Designing a minibinder against a Pseudonocardiales antibiotic biosynthesis monooxygenase

A tryptophan in a helix near the C-terminus is the most distinctive residue of this site on the target, an antibiotic biosynthesis monooxygenase from Pseudonocardiales. Leucines lie nearby, and a neighboring helical stretch carries an asparagine, a glutamine and an arginine. The binder is a helical protein of 86 residues. Nothing here is measured in a lab: every structure and every outcome is computed.

Target sequence: MAIVVRAELRIAPGTREEFLKAATALTDAAAKEAGTLRYDWYTSDDPTEFVVIEEYADPDAALAHNQNCAVLLRRIGKVAEITSADLHGYLGPTLEAWVAERSFAHAYSPLG

Starting binder: MKLSKEERKRRNDEIYDKILPFIIKLGKFLQEGKGEEGEEEVGKELVEFLKKEGITEEDFKELAREINNFGVWHLYLIYLEALKRQ

A model of the two together, with the target as the first chain:
Amino acid sequence: MAIVVRAELRIAPGTREEFLKAATALTDAAAKEAGTLRYDWYTSDDPTEFVVIEEYADPDAALAHNQNCAVLLRRIGKVAEITSADLHGYLGPTLEAWVAERSFAHAYSPLG
Amino acid sequence: MKLSKEERKRRNDEIYDKILPFIIKLGKFLQEGKGEEGEEEVGKELVEFLKKEGITEEDFKELAREINNFGVWHLYLIYLEALKRQ
């Protein structure tokens, strides 16, 4: 069952170039991952605010992407803070526990 | 033990550097469809490694809560399961 994630991020002042470089590298890596079906970045009128929409074939694919890209995601974490994360699908115990530990994160089950 | 915000960040960075190879190793198992084997192997190695390095369960929990990578949280849960089996 597919997992869809929408995350909002806010970058630190003066880090836009570093952030975009890592985000581009993440997109390139995601394109080579069989279980990562979508990995799209969006910006807004606020130049420090970004949204990423991710889709994974199943919970293991989401874990694999995060593990495969651990170095790049660490670079993101040094310059950006996740301000919101909405996870959709049957998340499984690991992702459910991840959400439960984070006030900015919310889980949504399939309607039907 | 109470650490300043800066000391805690430095401690977490040190721990993250040390566990990163385990995260990468687990990811390779998942990509090969060998998740159960990977969790068992990595869990055993991690318990021994963290004990040798003096990294406590509480240290790892603090890291896993601060770092938003799903794989770090996954590794922490594997570590907890491996501790129960010791």

The binder meets the site with its first and fourth helices, the end of its third, and the loop joining the third to the fourth. Each variant is built on the best design so far, called the incumbent, and compared with it.

The first swap is binder Ile78 to Val, in the fourth helix, where the isoleucine has no lasting contact with the target. The variant's predicted grip is tighter than before, and it becomes the incumbent. Valine makes no lasting contact either, so the contacts do not explain the gain.

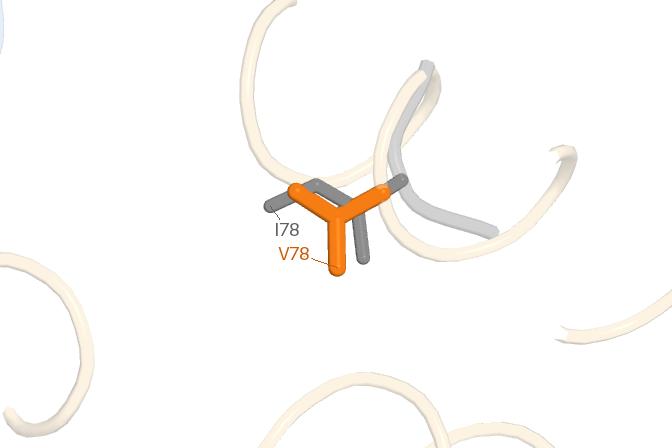
Binder Ile78 to Val, with no target residue near enough to draw; close-ups show the old side chain in gray, the new one in orange and target residues in blue. Here and below, any dashes link polar atoms that lie close in one sampled model; the description keeps to bonds found in a majority of the models.

Binder Leu30 to Tyr replaces a first-helix residue that rests against target Leu63 and Ala64. As a result, predicted affinity is lost, and leucine stays. Tyrosine leaves both partners and only grazes target Gln67, while binder Leu26 loses its contact with that glutamine. The ring is probably too bulky for this patch.

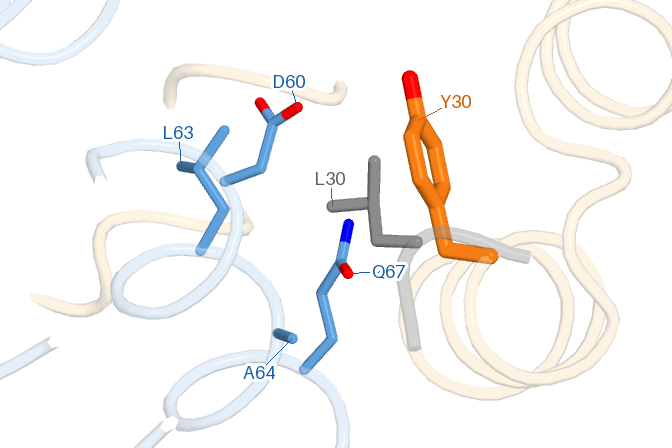
Binder Leu30 to Tyr, with target Asp60, Leu63, Ala64 and Gln67.

Consider binder Ile24 to Val, Ala64 to Arg and Arg65 to Lys together. Ile24 brushes target Gln67, Ala64 has a backbone hydrogen bond with target Arg102, and Arg65 forms a salt bridge with target Glu101. Computed affinity is lowered, and the set is dropped. Val24 still brushes the glutamine, and the new Arg64 keeps the backbone bond and takes over the salt bridge, leaving Lys65 without a steady partner. Binder Asp17 also loses its bridge to target Arg74, while binder Glu66 gains one. No single swap can be blamed.

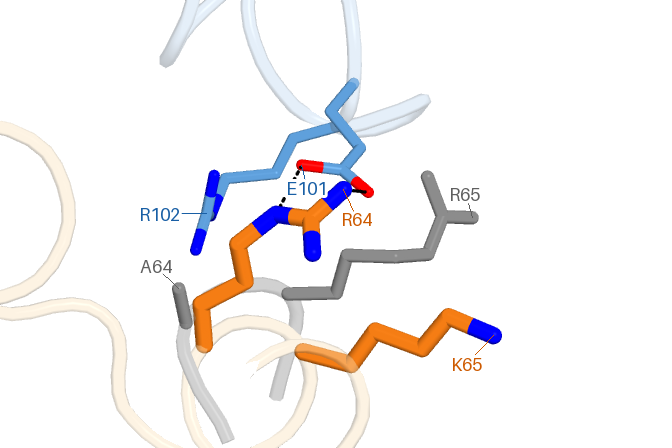
Binder Ala64 to Arg and Arg65 to Lys, with target Glu101 and Arg102.

Another variant combines binder Ile67 to Ser, Asn69 to Met and Trp73 to Phe. Ile67 has a backbone hydrogen bond with target Arg102, Asn69 lies against target Asn66 and hydrogen-bonds to its backbone, and Trp73 covers target Thr94, Ala97, Trp98 and Glu101. The combination is expected to weaken binding greatly and is set aside. Ser67 keeps the backbone bond, and Phe73 keeps all its partners but Thr94. Met69 gives up Asn66 for target Leu73. Losing that polar anchor in the loop is a plausible cause, though this variant cannot separate the swaps.

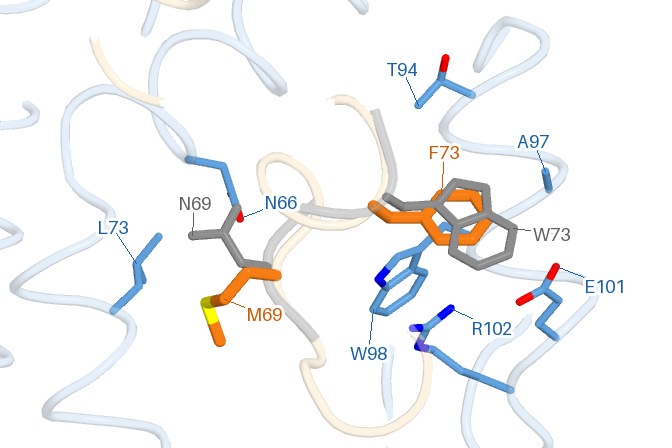
Binder Trp73 to Phe and Asn69 to Met, with target Asn66, Leu73, Thr94, Ala97, Trp98, Glu101 and Arg102.

Binder Trp73 to Phe is then made alone, again replacing the ring that spans target Thr94, Ala97, Trp98 and Glu101. This variant is predicted to engage the target more strongly than the incumbent and takes its place. Phenylalanine retains the latter three contacts, and binder Gly71 gains a backbone hydrogen bond with target Gln67. The smaller ring may let the fourth helix settle better. The preceding loss therefore seems to involve the swaps at binder positions 67 and 69.

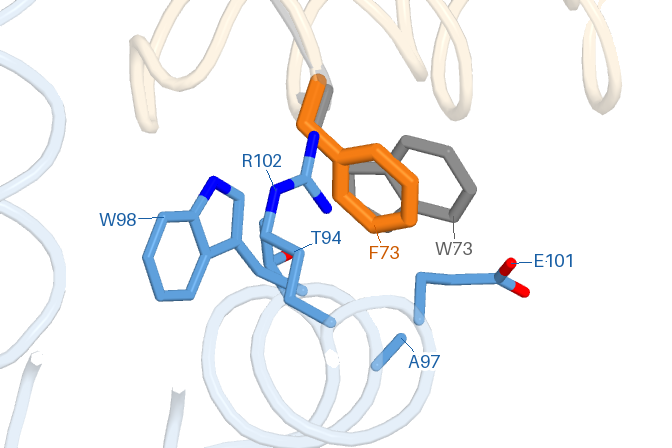
Binder Trp73 to Phe, with target Thr94, Ala97, Trp98, Glu101 and Arg102.

Binder Glu36 to Lys reverses a charge in the second helix, at a position with no steady target contact. In the model the binder is about as sticky as before, so glutamate stays. Lysine also finds no partner, which probably explains the indifference.

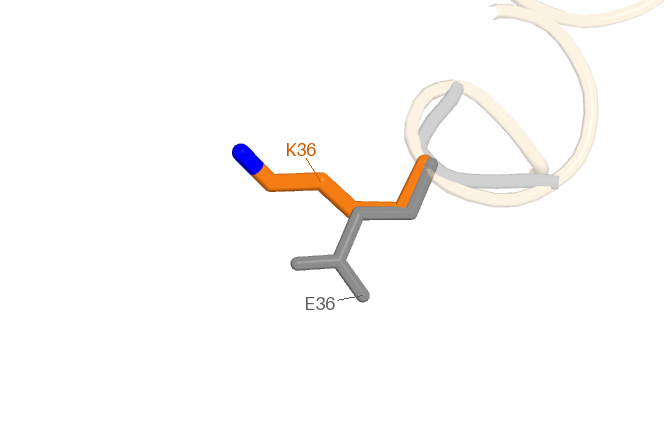
Binder Glu36 to Lys, with no target residue near enough to draw.

Binder Asn68 to Tyr changes a loop residue that touches target Ile82 and Phe104, hydrogen-bonds to target Arg102 and has a backbone hydrogen bond with target Trp98. The variant's predicted grip is far looser, and asparagine is retained. Tyrosine keeps both nonpolar contacts but neither hydrogen bond. This spot seems to need a compact amide, whose bonds a larger ring cannot replace.

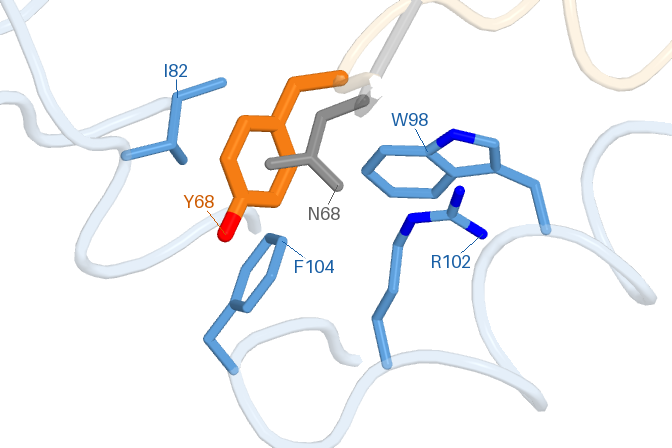
Binder Asn68 to Tyr, with target Ile82, Trp98, Arg102 and Phe104.

Binder Phe73 to Tyr adds a hydroxyl to the ring lying on target Ala97, Trp98 and Glu101. Predicted affinity is neither gained nor lost to any clear degree, and phenylalanine stays. Tyrosine touches the same residues, suggesting that the shared ring does the work.

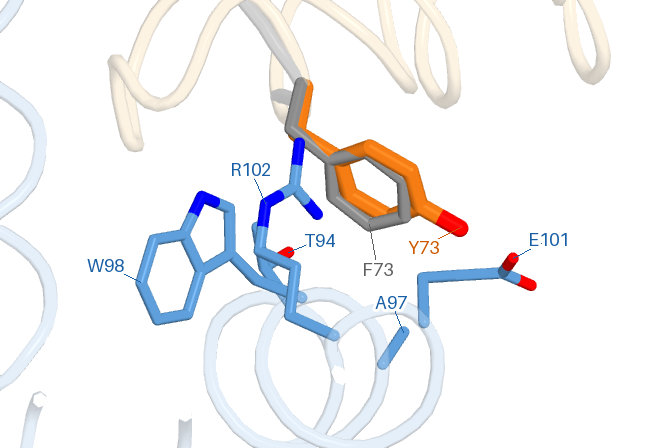
Binder Phe73 to Tyr, with target Thr94, Ala97, Trp98, Glu101 and Arg102.

Consider binder Asp13 to Tyr, in the first helix, where aspartate has a salt bridge and a backbone hydrogen bond with target Arg74. Computed affinity is lowered sharply, and the swap is discarded. Tyrosine leans on the arginine without either bond. Further along the helix, binder Leu20, Leu26 and Leu30 lose contacts with target Val71, Gln67 and Ala64, respectively. Lost charge pairing and added bulk may together unseat the helix.

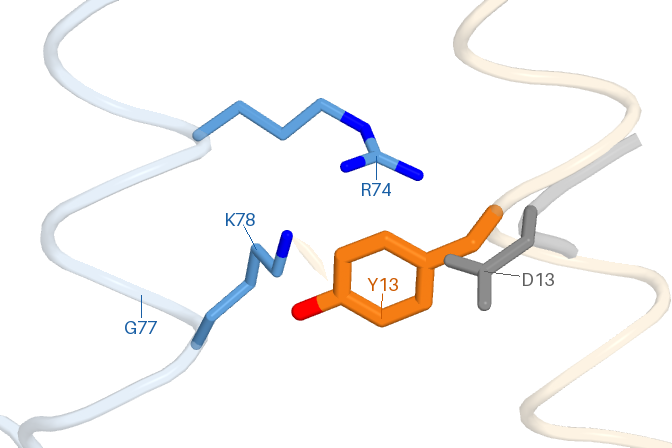
Binder Asp13 to Tyr, with target Arg74, Gly77 and Lys78.

Binder Ile23 to Leu reshapes a side chain that sits against target Gln67. The swap is expected to leave binding essentially unchanged and is not kept. Leucine only skims target Gln67 and Ala70, and binder Asn68 loses its backbone bond with target Trp98. Either aliphatic shape apparently serves.

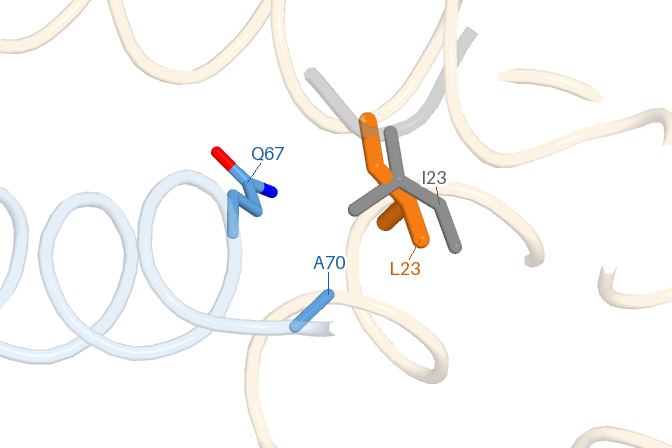
Binder Ile23 to Leu, with target Gln67 and Ala70.

Binder Arg65 to Tyr, Ile67 to Tyr and Asn69 to Pro come together. In this incumbent Arg65 only grazes target Glu101 and Arg102, Ile67 has its backbone bond with Arg102, and Asn69 bonds to the backbone of target Asn66. The variant is predicted to engage the target far less strongly and is dropped. Tyr65 rests on Glu101 and Tyr67 keeps the backbone bond, but Pro69, unable to donate a hydrogen bond, shifts to target Leu73. Binder Gly71 also loses its bond with target Gln67. As with methionine, a large loss accompanies the removal of binder Asn69, though neither case isolates it.

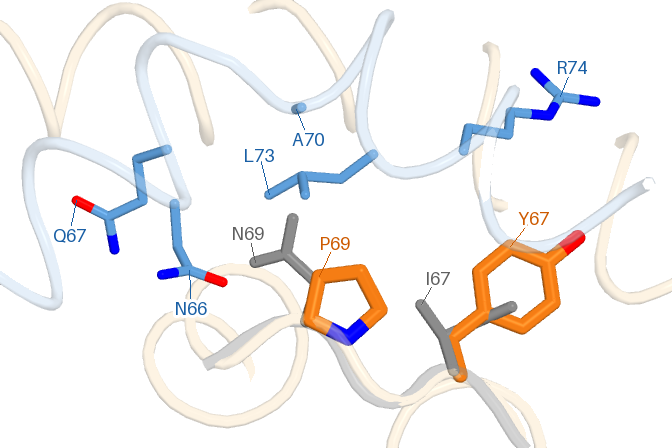
Binder Asn69 to Pro and Ile67 to Tyr, with target Asn66, Gln67, Ala70, Leu73 and Arg74.

Binder Leu30 to Tyr returns, now alongside Phe73, with the leucine still against target Leu63 and Ala64. It renders the modelled binder much less sticky, and leucine stays. This time tyrosine lies on target Asp60, and binder Leu20, Leu26 and Gly71 lose their contacts with target Val71 or Gln67. Again the ring seems to disturb the fit well beyond its own position.

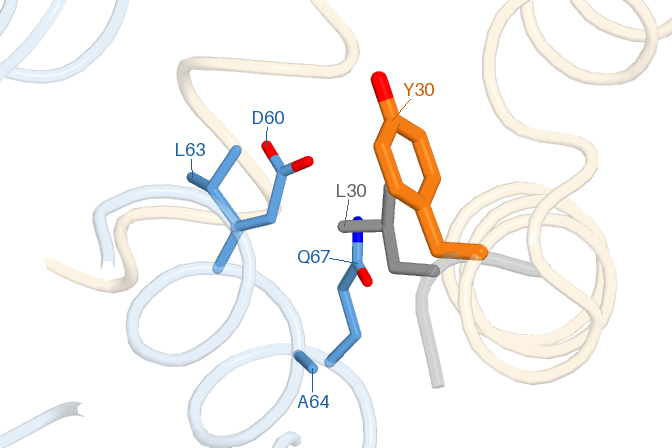
Binder Leu30 to Tyr, with target Asp60, Leu63, Ala64 and Gln67.

Binder His74 to Phe replaces a fourth-helix ring that touches target Leu63 and Thr94 and hydrogen-bonds to target Gln67. The variant's predicted grip is looser, so histidine is retained. Phenylalanine keeps the packing but has no ring nitrogen to bond with the glutamine, the likely reason for the loss. Binder Asn68 also loses its backbone bond with target Trp98.

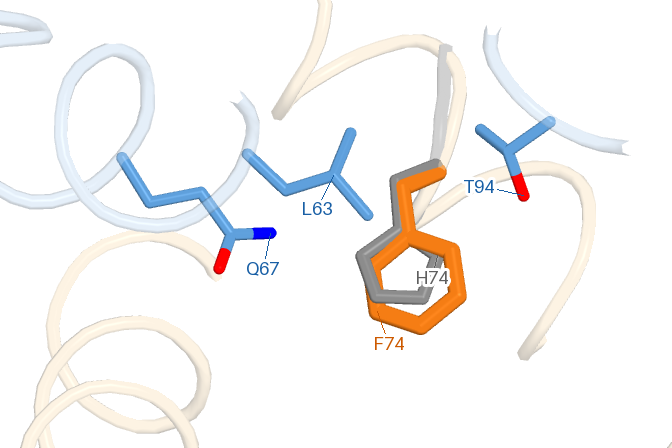
Binder His74 to Phe, with target Leu63, Gln67 and Thr94.

Binder Tyr16 to Phe, Leu30 to Asp and Phe70 to Glu are made together. Tyr16 lies on target Arg74, and Leu30 on target Leu63 and Ala64. Phe70 sits among target Ala62, Asn66, Leu87, Leu95 and Trp98, with a backbone bond to Asn66. Predicted affinity is about the same, and the incumbent stands. Phe16 spreads over target Ala70, Val71 and Arg74. Asp30 touches target Ala64 and hydrogen-bonds to Gln67, but comes close to the like charge of target Asp60. Glu70 keeps only its packing with target Asn66, Leu95 and Trp98. Gains may be offsetting losses, so none of these swaps can be called neutral alone.

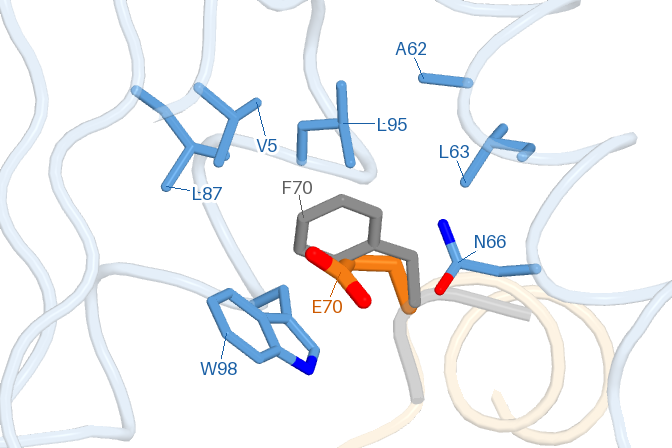
Binder Phe70 to Glu, with target Val5, Ala62, Leu63, Asn66, Leu87, Leu95 and Trp98.

Consider binder Asp13 to Gly, which removes the side chain paired with target Arg74. Computed affinity is lowered, and aspartate stays. The backbone hydrogen bond survives, but the salt bridge is gone. Since glycine and tyrosine both lose ground, the negative charge probably matters, although glycine may also loosen the helix.

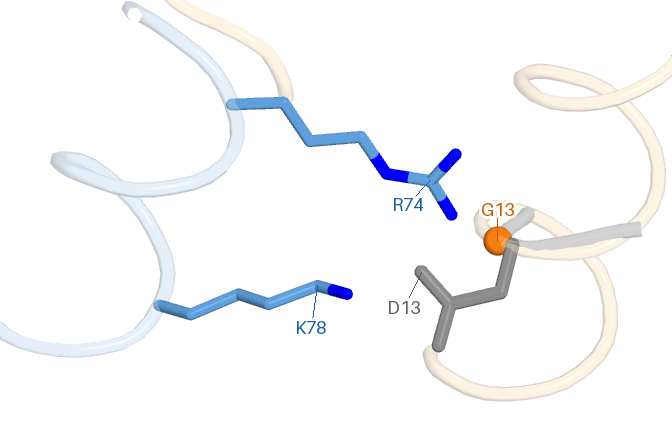
Binder Asp13 to Gly, with target Arg74 and Lys78.

Binder Tyr16 to Phe is also combined with Ile67 to Ser and Phe70 to Met. Tyr16 rests on target Arg74, Ile67 has its backbone bond with target Arg102, and Phe70 fills the pocket beside target Trp98. The combination is expected to strengthen binding and becomes the incumbent. Phe16 again covers target Ala70, Val71 and Arg74, while Ser67 loses the backbone bond and just reaches Arg74. Met70 nestles among target Asn66, Leu87, Leu95 and Trp98. Binder Glu66 replaces Asp17 as a salt-bridge partner of target Arg74. Broader packing at position 16 and a flexible nonpolar chain at 70 could both help, but the credit belongs to the set.

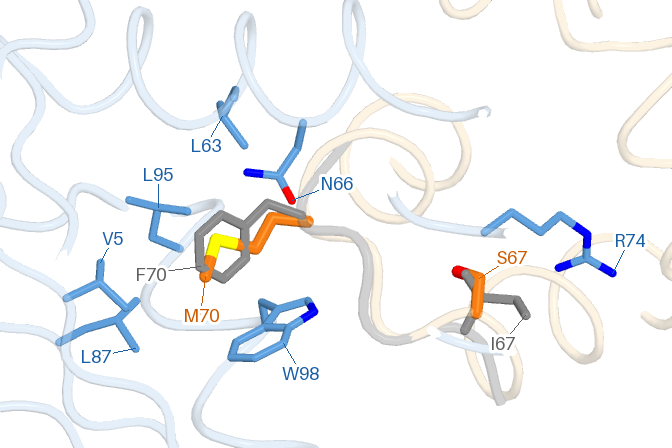
Binder Phe70 to Met and Ile67 to Ser, with target Val5, Leu63, Asn66, Arg74, Leu87, Leu95 and Trp98.

This is the best design overall, carrying Tyr16 to Phe, Ile67 to Ser, Phe70 to Met, Trp73 to Phe and Ile78 to Val. It is predicted to bind far better than the start, and its modelled interface is a confident one.

Final binder: MKLSKEERKRRNDEIFDKILPFIIKLGKFLQEGKGEEGEEEVGKELVEFLKKEGITEEDFKELARESNNMGVFHLYLVYLEALKRQ

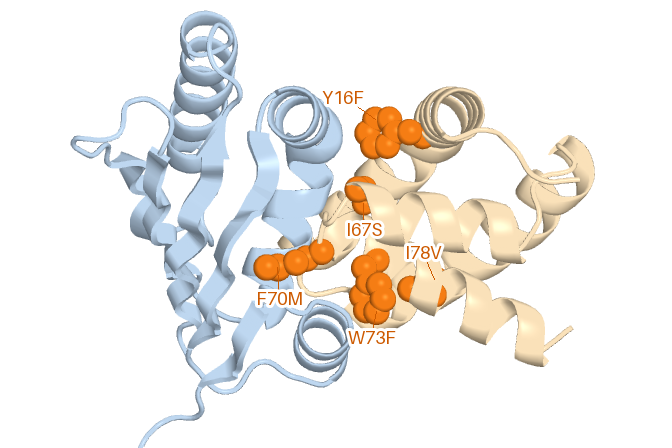
The final complex, with the target in pale blue, the binder in pale orange and side chains that differ from the start as orange spheres.

Around target Trp98, the predictions favor moderately sized side chains backed by hydrogen bonds. Binder position 73 does best with a single aromatic ring, phenylalanine or tyrosine. Position 70 holds methionine against target Leu87, Leu95 and Trp98, though that swap is never tested alone. Binder Asn68 supplies an amide for target Arg102, and Asn69, on less direct evidence, one for the backbone of target Asn66. Binder His74 offers a polar ring to target Gln67.

Along the binder's first helix, the predictions favor an acid at 13 facing target Arg74 and Lys78, isoleucine or leucine at 23, and leucine over tyrosine at 30, against target Leu63 and Ala64. Phenylalanine at 16, covering target Ala70, Val71 and Arg74, belongs to the best combination. The changes to avoid are tyrosine at binder positions 13, 30 and 68, and the loss of the polar side chains at 13, 68, 74 and probably 69.